Side-chain edits in a minibinder against a bacterial DUF1642 protein

The target was a bacterial DUF1642 domain-containing protein.

Target sequence: MKVSEAIDRLEVGETVWVKGKVMDKNDTEFPIQIGGKGYALNTRANRDVEISLTEPQAEKVEVPDFVAEWLKTNKYSTDIYDLFQAVEYATDSDGFIPENWKWCGEFYDWVSQESDTLYILSDAIRYGYTVKSKRWVVKAGDYHSTYVDSLTITSEKSRHTISGKEKAHYFTDRSKAEAVATLVDGSVEEV

Starting minibinder sequence: SKKKKRRNLKLKIRMLNVLIPQLKEQYEDAVNSGDEERAEKLFKKIKKYQKKLKKYQKKLKKLDQ

A model of the two together, with the target as the first chain:
Amino acid sequence: MKVSEAIDRLEVGETVWVKGKVMDKNDTEFPIQIGGKGYALNTRANRDVEISLTEPQAEKVEVPDFVAEWLKTNKYSTDIYDLFQAVEYATDSDGFIPENWKWCGEFYDWVSQESDTLYILSDAIRYGYTVKSKRWVVKAGDYHSTYVDSLTITSEKSRHTISGKEKAHYFTDRSKAEAVATLVDGSVEEV
Amino acid sequence: SKKKKRRNLKLKIRMLNVLIPQLKEQYEDAVNSGDEERAEKLFKKIKKYQKKLKKYQKKLKKLDQ
Repeated sequence: MKVSEAIDRLEVGETVWVKGKVMDKNDTEFPIQIGGKGYALNTRANRDVEISLTEPQAEKVEVPDFVAEWLKTNKYSTDIYDLFQAVEYATDSDGFIPENWKWCGEFYDWVSQESDTLYILSDAIRYGYTVKSKRWVVKAGDYHSTYVDSLTITSEKSRHTISGKEKAHYFTDRSKAEAVATLVDGSVEEV
Repeated sequence: SKKKKRRNLKLKIRMLNVLIPQLKEQYEDAVNSGDEERAEKLFKKIKKYQKKLKKYQKKLKKLDQ
């Protein structure tokens, strides 16, 4: 994350990491270059400064699969410039989005939200991303199943303990979800 | 529709608020590396986008009246 983007995201008292390059050293100090500007760390005065010899692991943003599709298609972009040009072109005719524009659906609805979606997209372009994994739940009537597999189904009463999707068991393997769905006379829903 | 126009204007404004700082960083890099031709092109683009930002902000304000 660049400094120009960080000011709106940081609060007083937060810990940050900065990338520097050691340019020289001696027993008392070593010059570090940060953004092309030199600074000197003194081994006594700055003894409590924390240094990492490896890049701190940055948490990659998690994006929906339709955002990941855009990112793959535009993998050589270093910013959102091409998207801005496409949006200007698509919105030039009185707020109408052409239906034949590949990105006029879920992606446009997502990016046009009044939230941090543009910062998320910018971070994904610069630092990489993870894709939200597909998950499935089993629905039977008015409730969602909590069974983890077909082998744990022991009584019909267990099926009625959860009415909300948030407490259901989320499968990462659709075949296992289908097996449970068959036994509880329910159906599989993608989350 | 007026709701769709508002959404589109807000998005363009938000995008320019991301892009202008990025262009300013590229401009500083060009100046620091002595690439005067690139720096001039970037300066013109920054000014163009700042004008667009003002235009879209004005359109959004009119839409709210």

All structures were computer models, and the effects on binding were predicted from them rather than measured.

1. The first candidate carried the binder edit S1N, which was predicted to leave binding about the same. Binder S1 sat in a loop at the start of the chain and had no consistent contact with the target, while asparagine only grazed target F96. So marginal a contact probably had little to offer, and the starting design remained the parent.

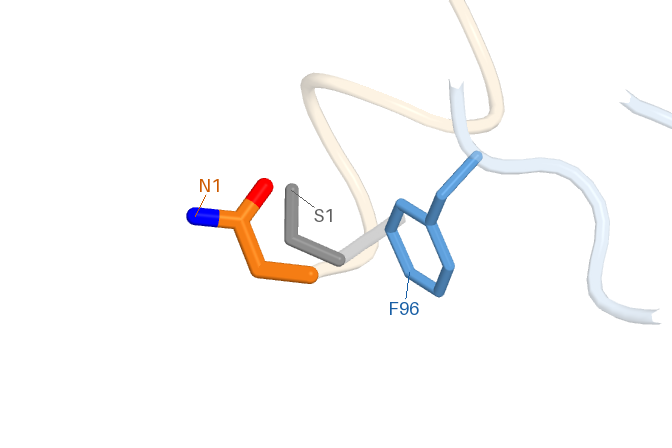
S1N beside target F96, with the old side chain in gray, the new one in orange and the target in blue. Here and below, any dashes link polar atoms that lie close in one sampled model; some don't hold up in repeat predictions, and the text doesn't count them.

2. M15Y, in the binder's first helix, was predicted to weaken binding sharply. Methionine had rested in a hydrophobic patch formed by target I80, L83, F84, V87 and L118. With tyrosine there, the model could not place the binder reliably, so there were no new contacts to interpret. A rigid ring with a polar hydroxyl may have been too much for a space that accommodated flexible methionine. The edit was dropped.

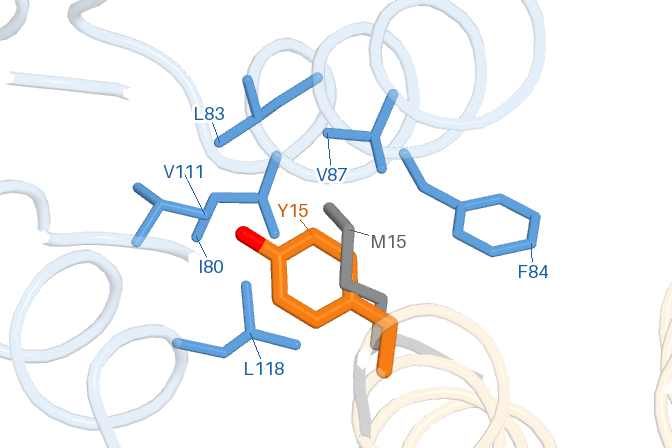
M15Y among target I80, L83, F84, V87, V111 and L118.

3. With L11N, one turn earlier in that helix, predicted binding was essentially unchanged. Leucine had lain against target V87, Y108, V111, S112 and L118. Asparagine gave up most of that packing, but stayed against target S112 and formed hydrogen bonds to both Y108 and S112. The hydroxyl groups bordering the hydrophobic patch may have let polar bonds make up for the lost nonpolar contact. The parent kept leucine.

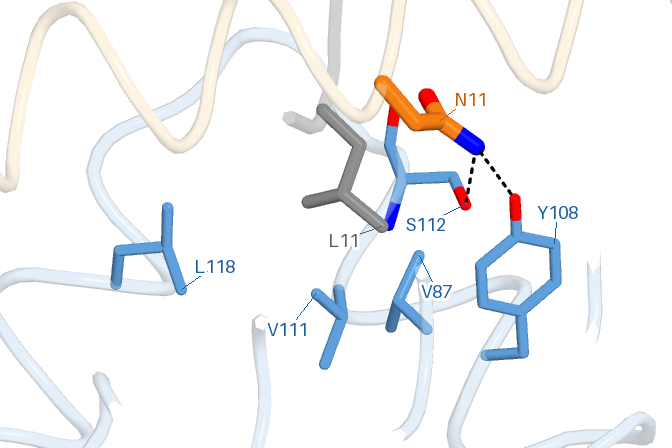
L11N with target V87, Y108, V111, S112 and L118.

4. The next candidate, L16M in the first helix, was predicted to weaken binding. Both side chains leaned on target F84, but two contacts nearby disappeared: binder K12 no longer packed against target E88, and binder Y49 came away from target F84. The longer methionine may have disturbed the way its neighbors fitted around that ring. Leucine stayed.

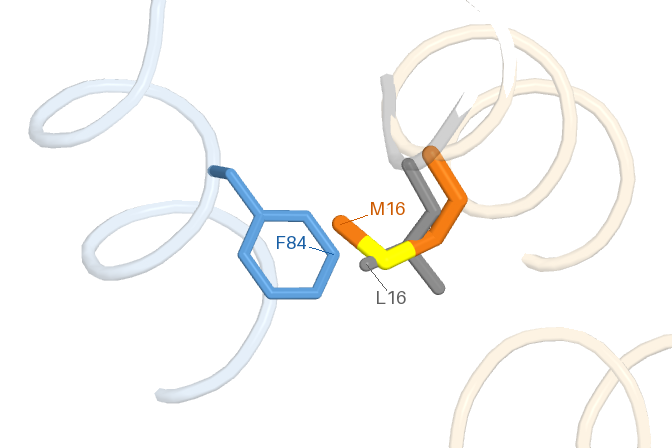
L16M next to target F84.

5. Y49F, in the binder's second helix, was predicted to strengthen binding. Phenylalanine met target Y81 and F84 just as tyrosine had, so the aromatic packing survived removal of the hydroxyl. Elsewhere, binder E25 gained a salt bridge to target R126, and binder R14 lost a hydrogen bond to target T117. A plain ring may suit this aromatic surface because it has no polar group to strip of water, although the contacts alone did not establish the cause. This candidate became the parent.

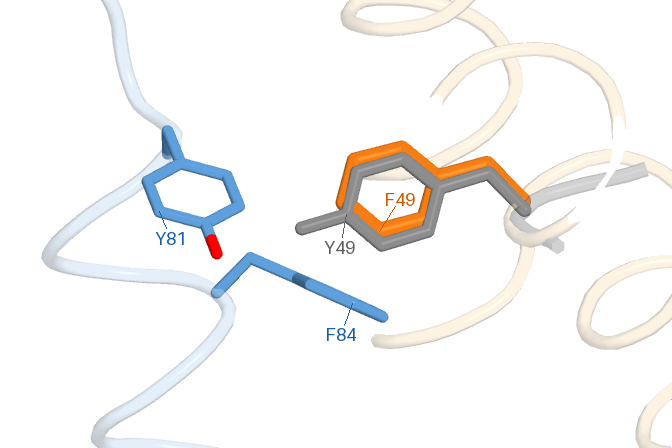
Y49F against target Y81 and F84.

6. On the new parent, D64N made no appreciable difference to predicted binding. The position lay at the far end of the binder's second helix, where neither aspartate nor asparagine kept up any contact with the target. Removing a negative charge away from the interface apparently mattered little, and the edit was not retained.

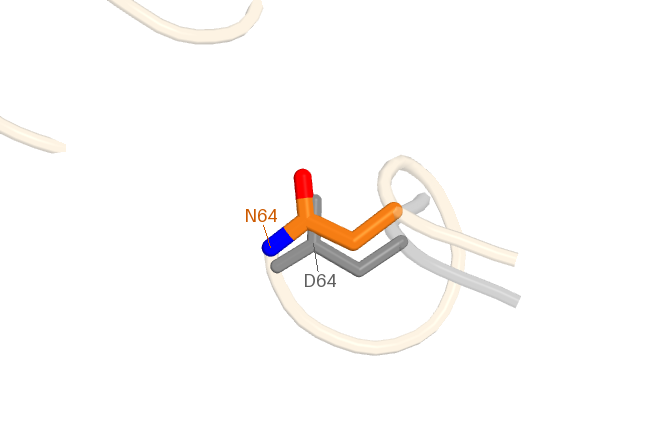
D64N on the binder, with no target residue near enough to be drawn.

7. K5Y, early in the first helix, was predicted to leave binding much as it was. Lysine had only brushed target D94 and G95, whereas tyrosine lay against G95 and F96 in the same target loop. Meanwhile, the salt bridge from binder E25 to target R126 was lost. The gain and loss may have offset each other, or packing on this loop may have been worth little. The parent was unchanged.

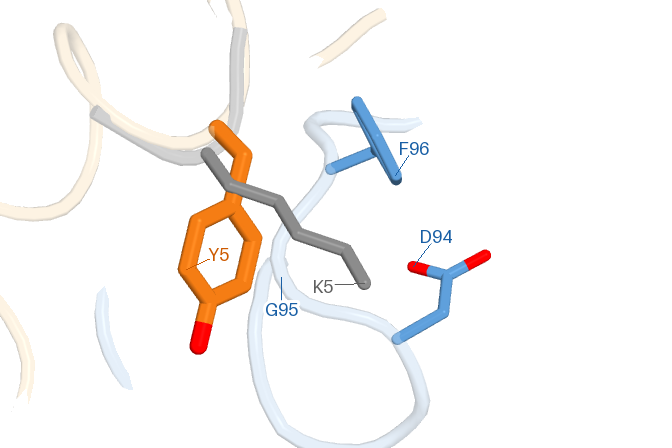
K5Y alongside target D94, G95 and F96.

8. L16M was tried again, now with Y49F present, and was predicted to weaken binding here too. Methionine still touched target F84, as leucine had. Binder K10 gained packing against target E114, but binder K12 lost its packing against target E88, and binder E25 lost its salt bridge to target R126. The same loss at binder K12 in both backgrounds supported the idea that methionine unsettled its neighbors. The edit was discarded.

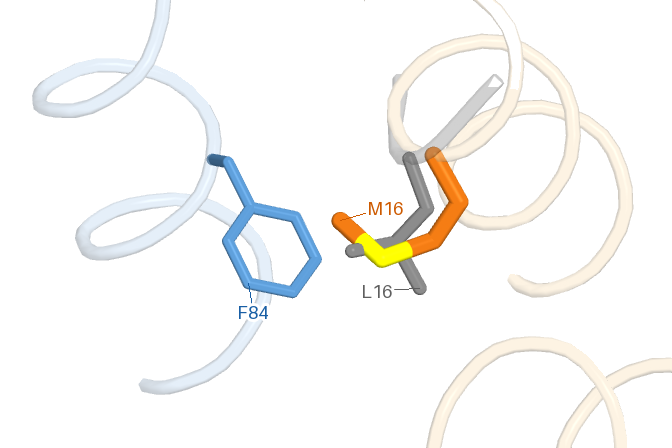
L16M, made on the Y49F parent, beside target F84.

9. The candidate with M15I in the first helix was predicted to strengthen binding. Isoleucine kept methionine's contacts with target I80, L83, F84 and L118, though it did not reach V87. Binder N8 exchanged packing on target T91 and a hydrogen bond to the target G95 backbone for a hydrogen bond to T91 and packing on target I97. Binder K12 also settled against target T91, while binder L11 lost contact with target L118. A compact, less flexible side chain may have fitted the patch at a lower cost in lost motion, though the nearby rearrangements could also have contributed. The parent now carried both M15I and Y49F.

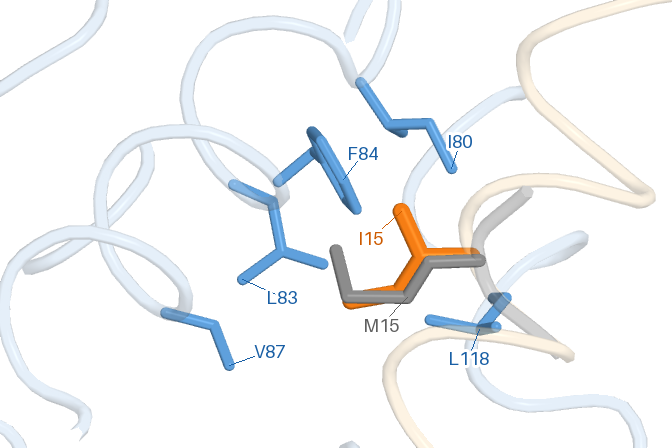
M15I among target I80, L83, F84, V87 and L118.

10. For K52Q, in the second helix, the prediction was little change in binding. Lysine had touched target F84 and formed a salt bridge with target E88. Glutamine preserved the contact with the ring and offered E88 a hydrogen bond, which suggested that a neutral donor could serve about as well as a positive charge here. The parent kept lysine.

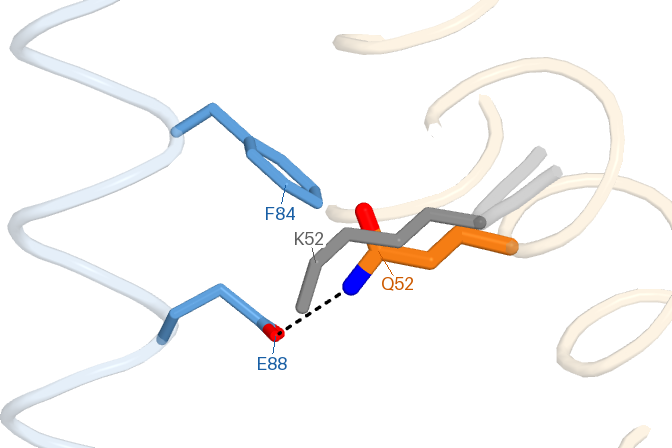
K52Q with target F84 and E88.

11. L16D, back in the first helix, was predicted to weaken binding severely. Leucine's packing against target F84 gave way to a carboxylate close to the negatively charged target E88, and the binder shifted on the target. Binder K5 picked up contact with target D94, and binder R7 gained hydrogen bonds to target S112 and the D109 backbone. However, binder N8 lost its hydrogen bond to target T91 and its contact with I97, and binder L11 left target V87. Charge repulsion combined with lost hydrophobic contact was the likely cause, and the edit was dropped.

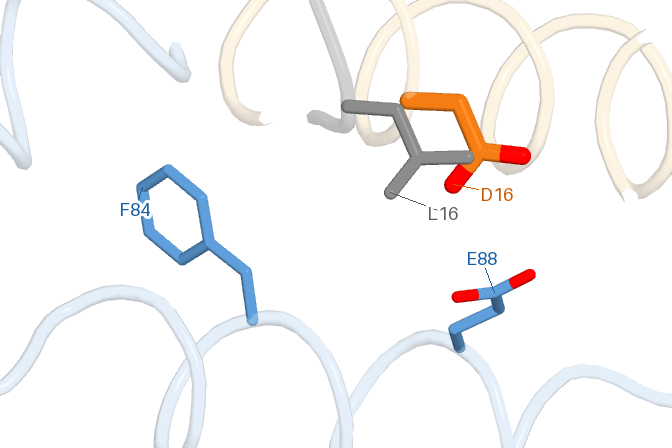
L16D near target F84 and E88.

12. Farther along the first helix, Q22T was predicted to weaken binding by a wide margin. Glutamine had rested against target D79 while hydrogen bonding to the backbone of target I80 and to target S122. Threonine held no lasting contact with the target. Binder N8 also reverted to its earlier contacts with target T91 and G95, and binder R14 lost packing against target E114. Although polar, threonine was probably too short to span the gap that glutamine's amide had bridged. Glutamine was retained.

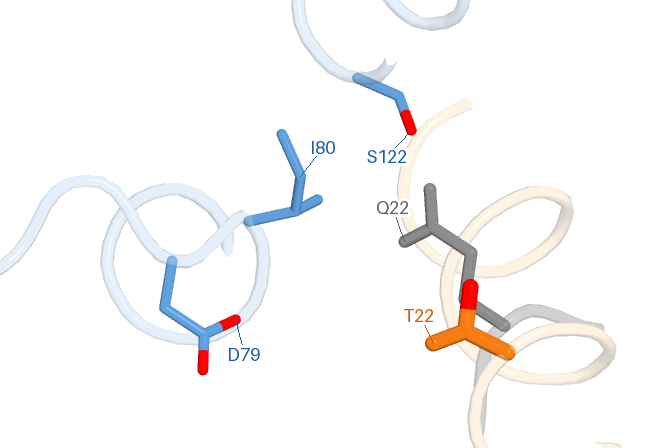
Q22T with target D79, I80 and S122.

13. The L19I candidate, also a first-helix edit, was predicted to bind more weakly than the parent. Leucine had contacted target D79, I80 and Y81; isoleucine kept I80 and Y81 but traded D79 for F84. One turn away, binder Q22 lost its contact with target D79 and its hydrogen bond to the I80 backbone. The salt bridge from binder E25 to target R126 also went, while binder K5 gained a hydrogen bond to the target D94 backbone. Given the previous candidate, the disturbance of Q22 was a plausible explanation. Leucine stayed in place.

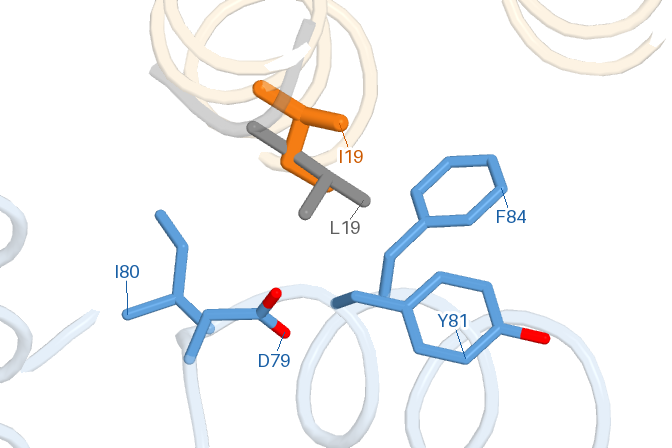
L19I beside target D79, I80, Y81 and F84.

14. Revisiting position 15 with I15L was predicted to weaken binding. Leucine touched target I80, L83, F84 and L118, as isoleucine had, and reached V87 too. Binder L11 gained contact with target S112, and binder R14 gained a hydrogen bond to target T117 while losing packing against E114. Binder L19 came away from target D79, and binder Q22 again lost its bond to the target I80 backbone. Shape seemed to matter more than touching additional residues, perhaps because isoleucine's branch near the backbone seated the helix better. The parent kept isoleucine.

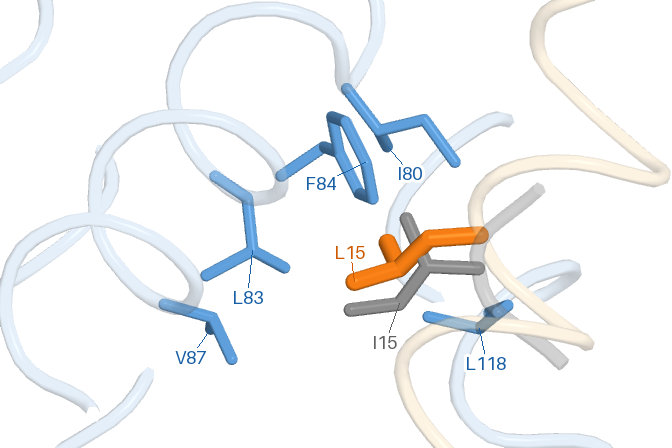
I15L among target I80, L83, F84, V87 and L118.

15. L16V was predicted to leave binding roughly level with the parent. Valine maintained leucine's contact with target F84, although binder K52 lost its salt bridge to target E88, a loss that had also been tolerated with K52Q. Set beside methionine and aspartate, this result suggested that position 16 suited a compact, branched hydrophobic side chain. The edit was not carried forward.

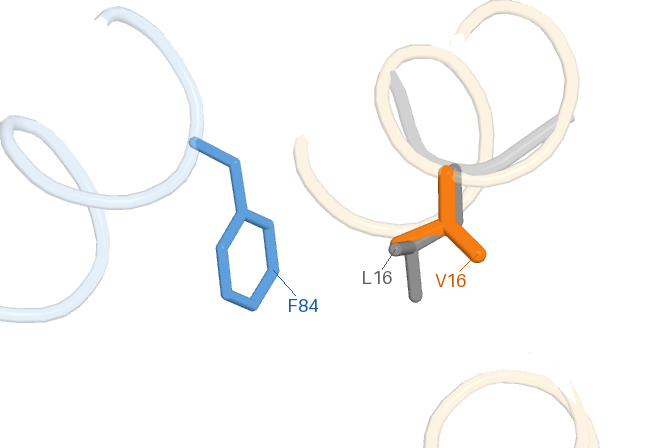
L16V next to target F84.

The best design overall was candidate 9, which combined M15I with Y49F and was predicted to bind far more strongly than the starting design.

Final sequence: SKKKKRRNLKLKIRILNVLIPQLKEQYEDAVNSGDEERAEKLFKKIKKFQKKLKKYQKKLKKLDQ

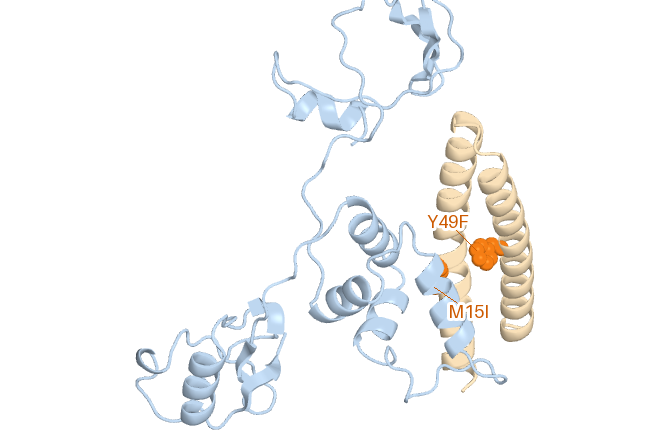
The whole final complex, with the target in pale blue, the binder in pale orange and the changed side chains, I15 and F49, as orange spheres.

In the final model, whose interface was predicted with confidence, the binder's first helix made most of the contact. Binder L11, I15, L16, V18 and L19 covered a hydrophobic surface that included target I80, L83, F84, V87 and L118, while binder F49 on the second helix met target Y81 and F84. Polar contacts surrounded this core. Binder Q22 linked the target I80 backbone to S122, binder N8 bonded to target T91 and Y108, and binder R14 bonded to the target backbone at V111, Q113 and S115. Binder R7, K10, K12 and E25 formed salt bridges with target D109, E114, E88 and R126, respectively, though those binder positions were never edited.

For this target, the predictions favored isoleucine at binder position 15, leucine or valine at 16, leucine at 19, the long amide of glutamine at 22, and phenylalanine over tyrosine at 49. Position 11 accepted either leucine or a hydrogen-bonding asparagine, position 52 accepted lysine or glutamine, and the edits near the chain ends made little difference. The predictions went against even conservative swaps in the core, namely leucine for isoleucine at 15, methionine at 16 and isoleucine at 19. Above all, they favored avoiding a bulky tyrosine at 15, a negative charge at 16 beside target E88, and a side chain at 22 too short to reach its partners.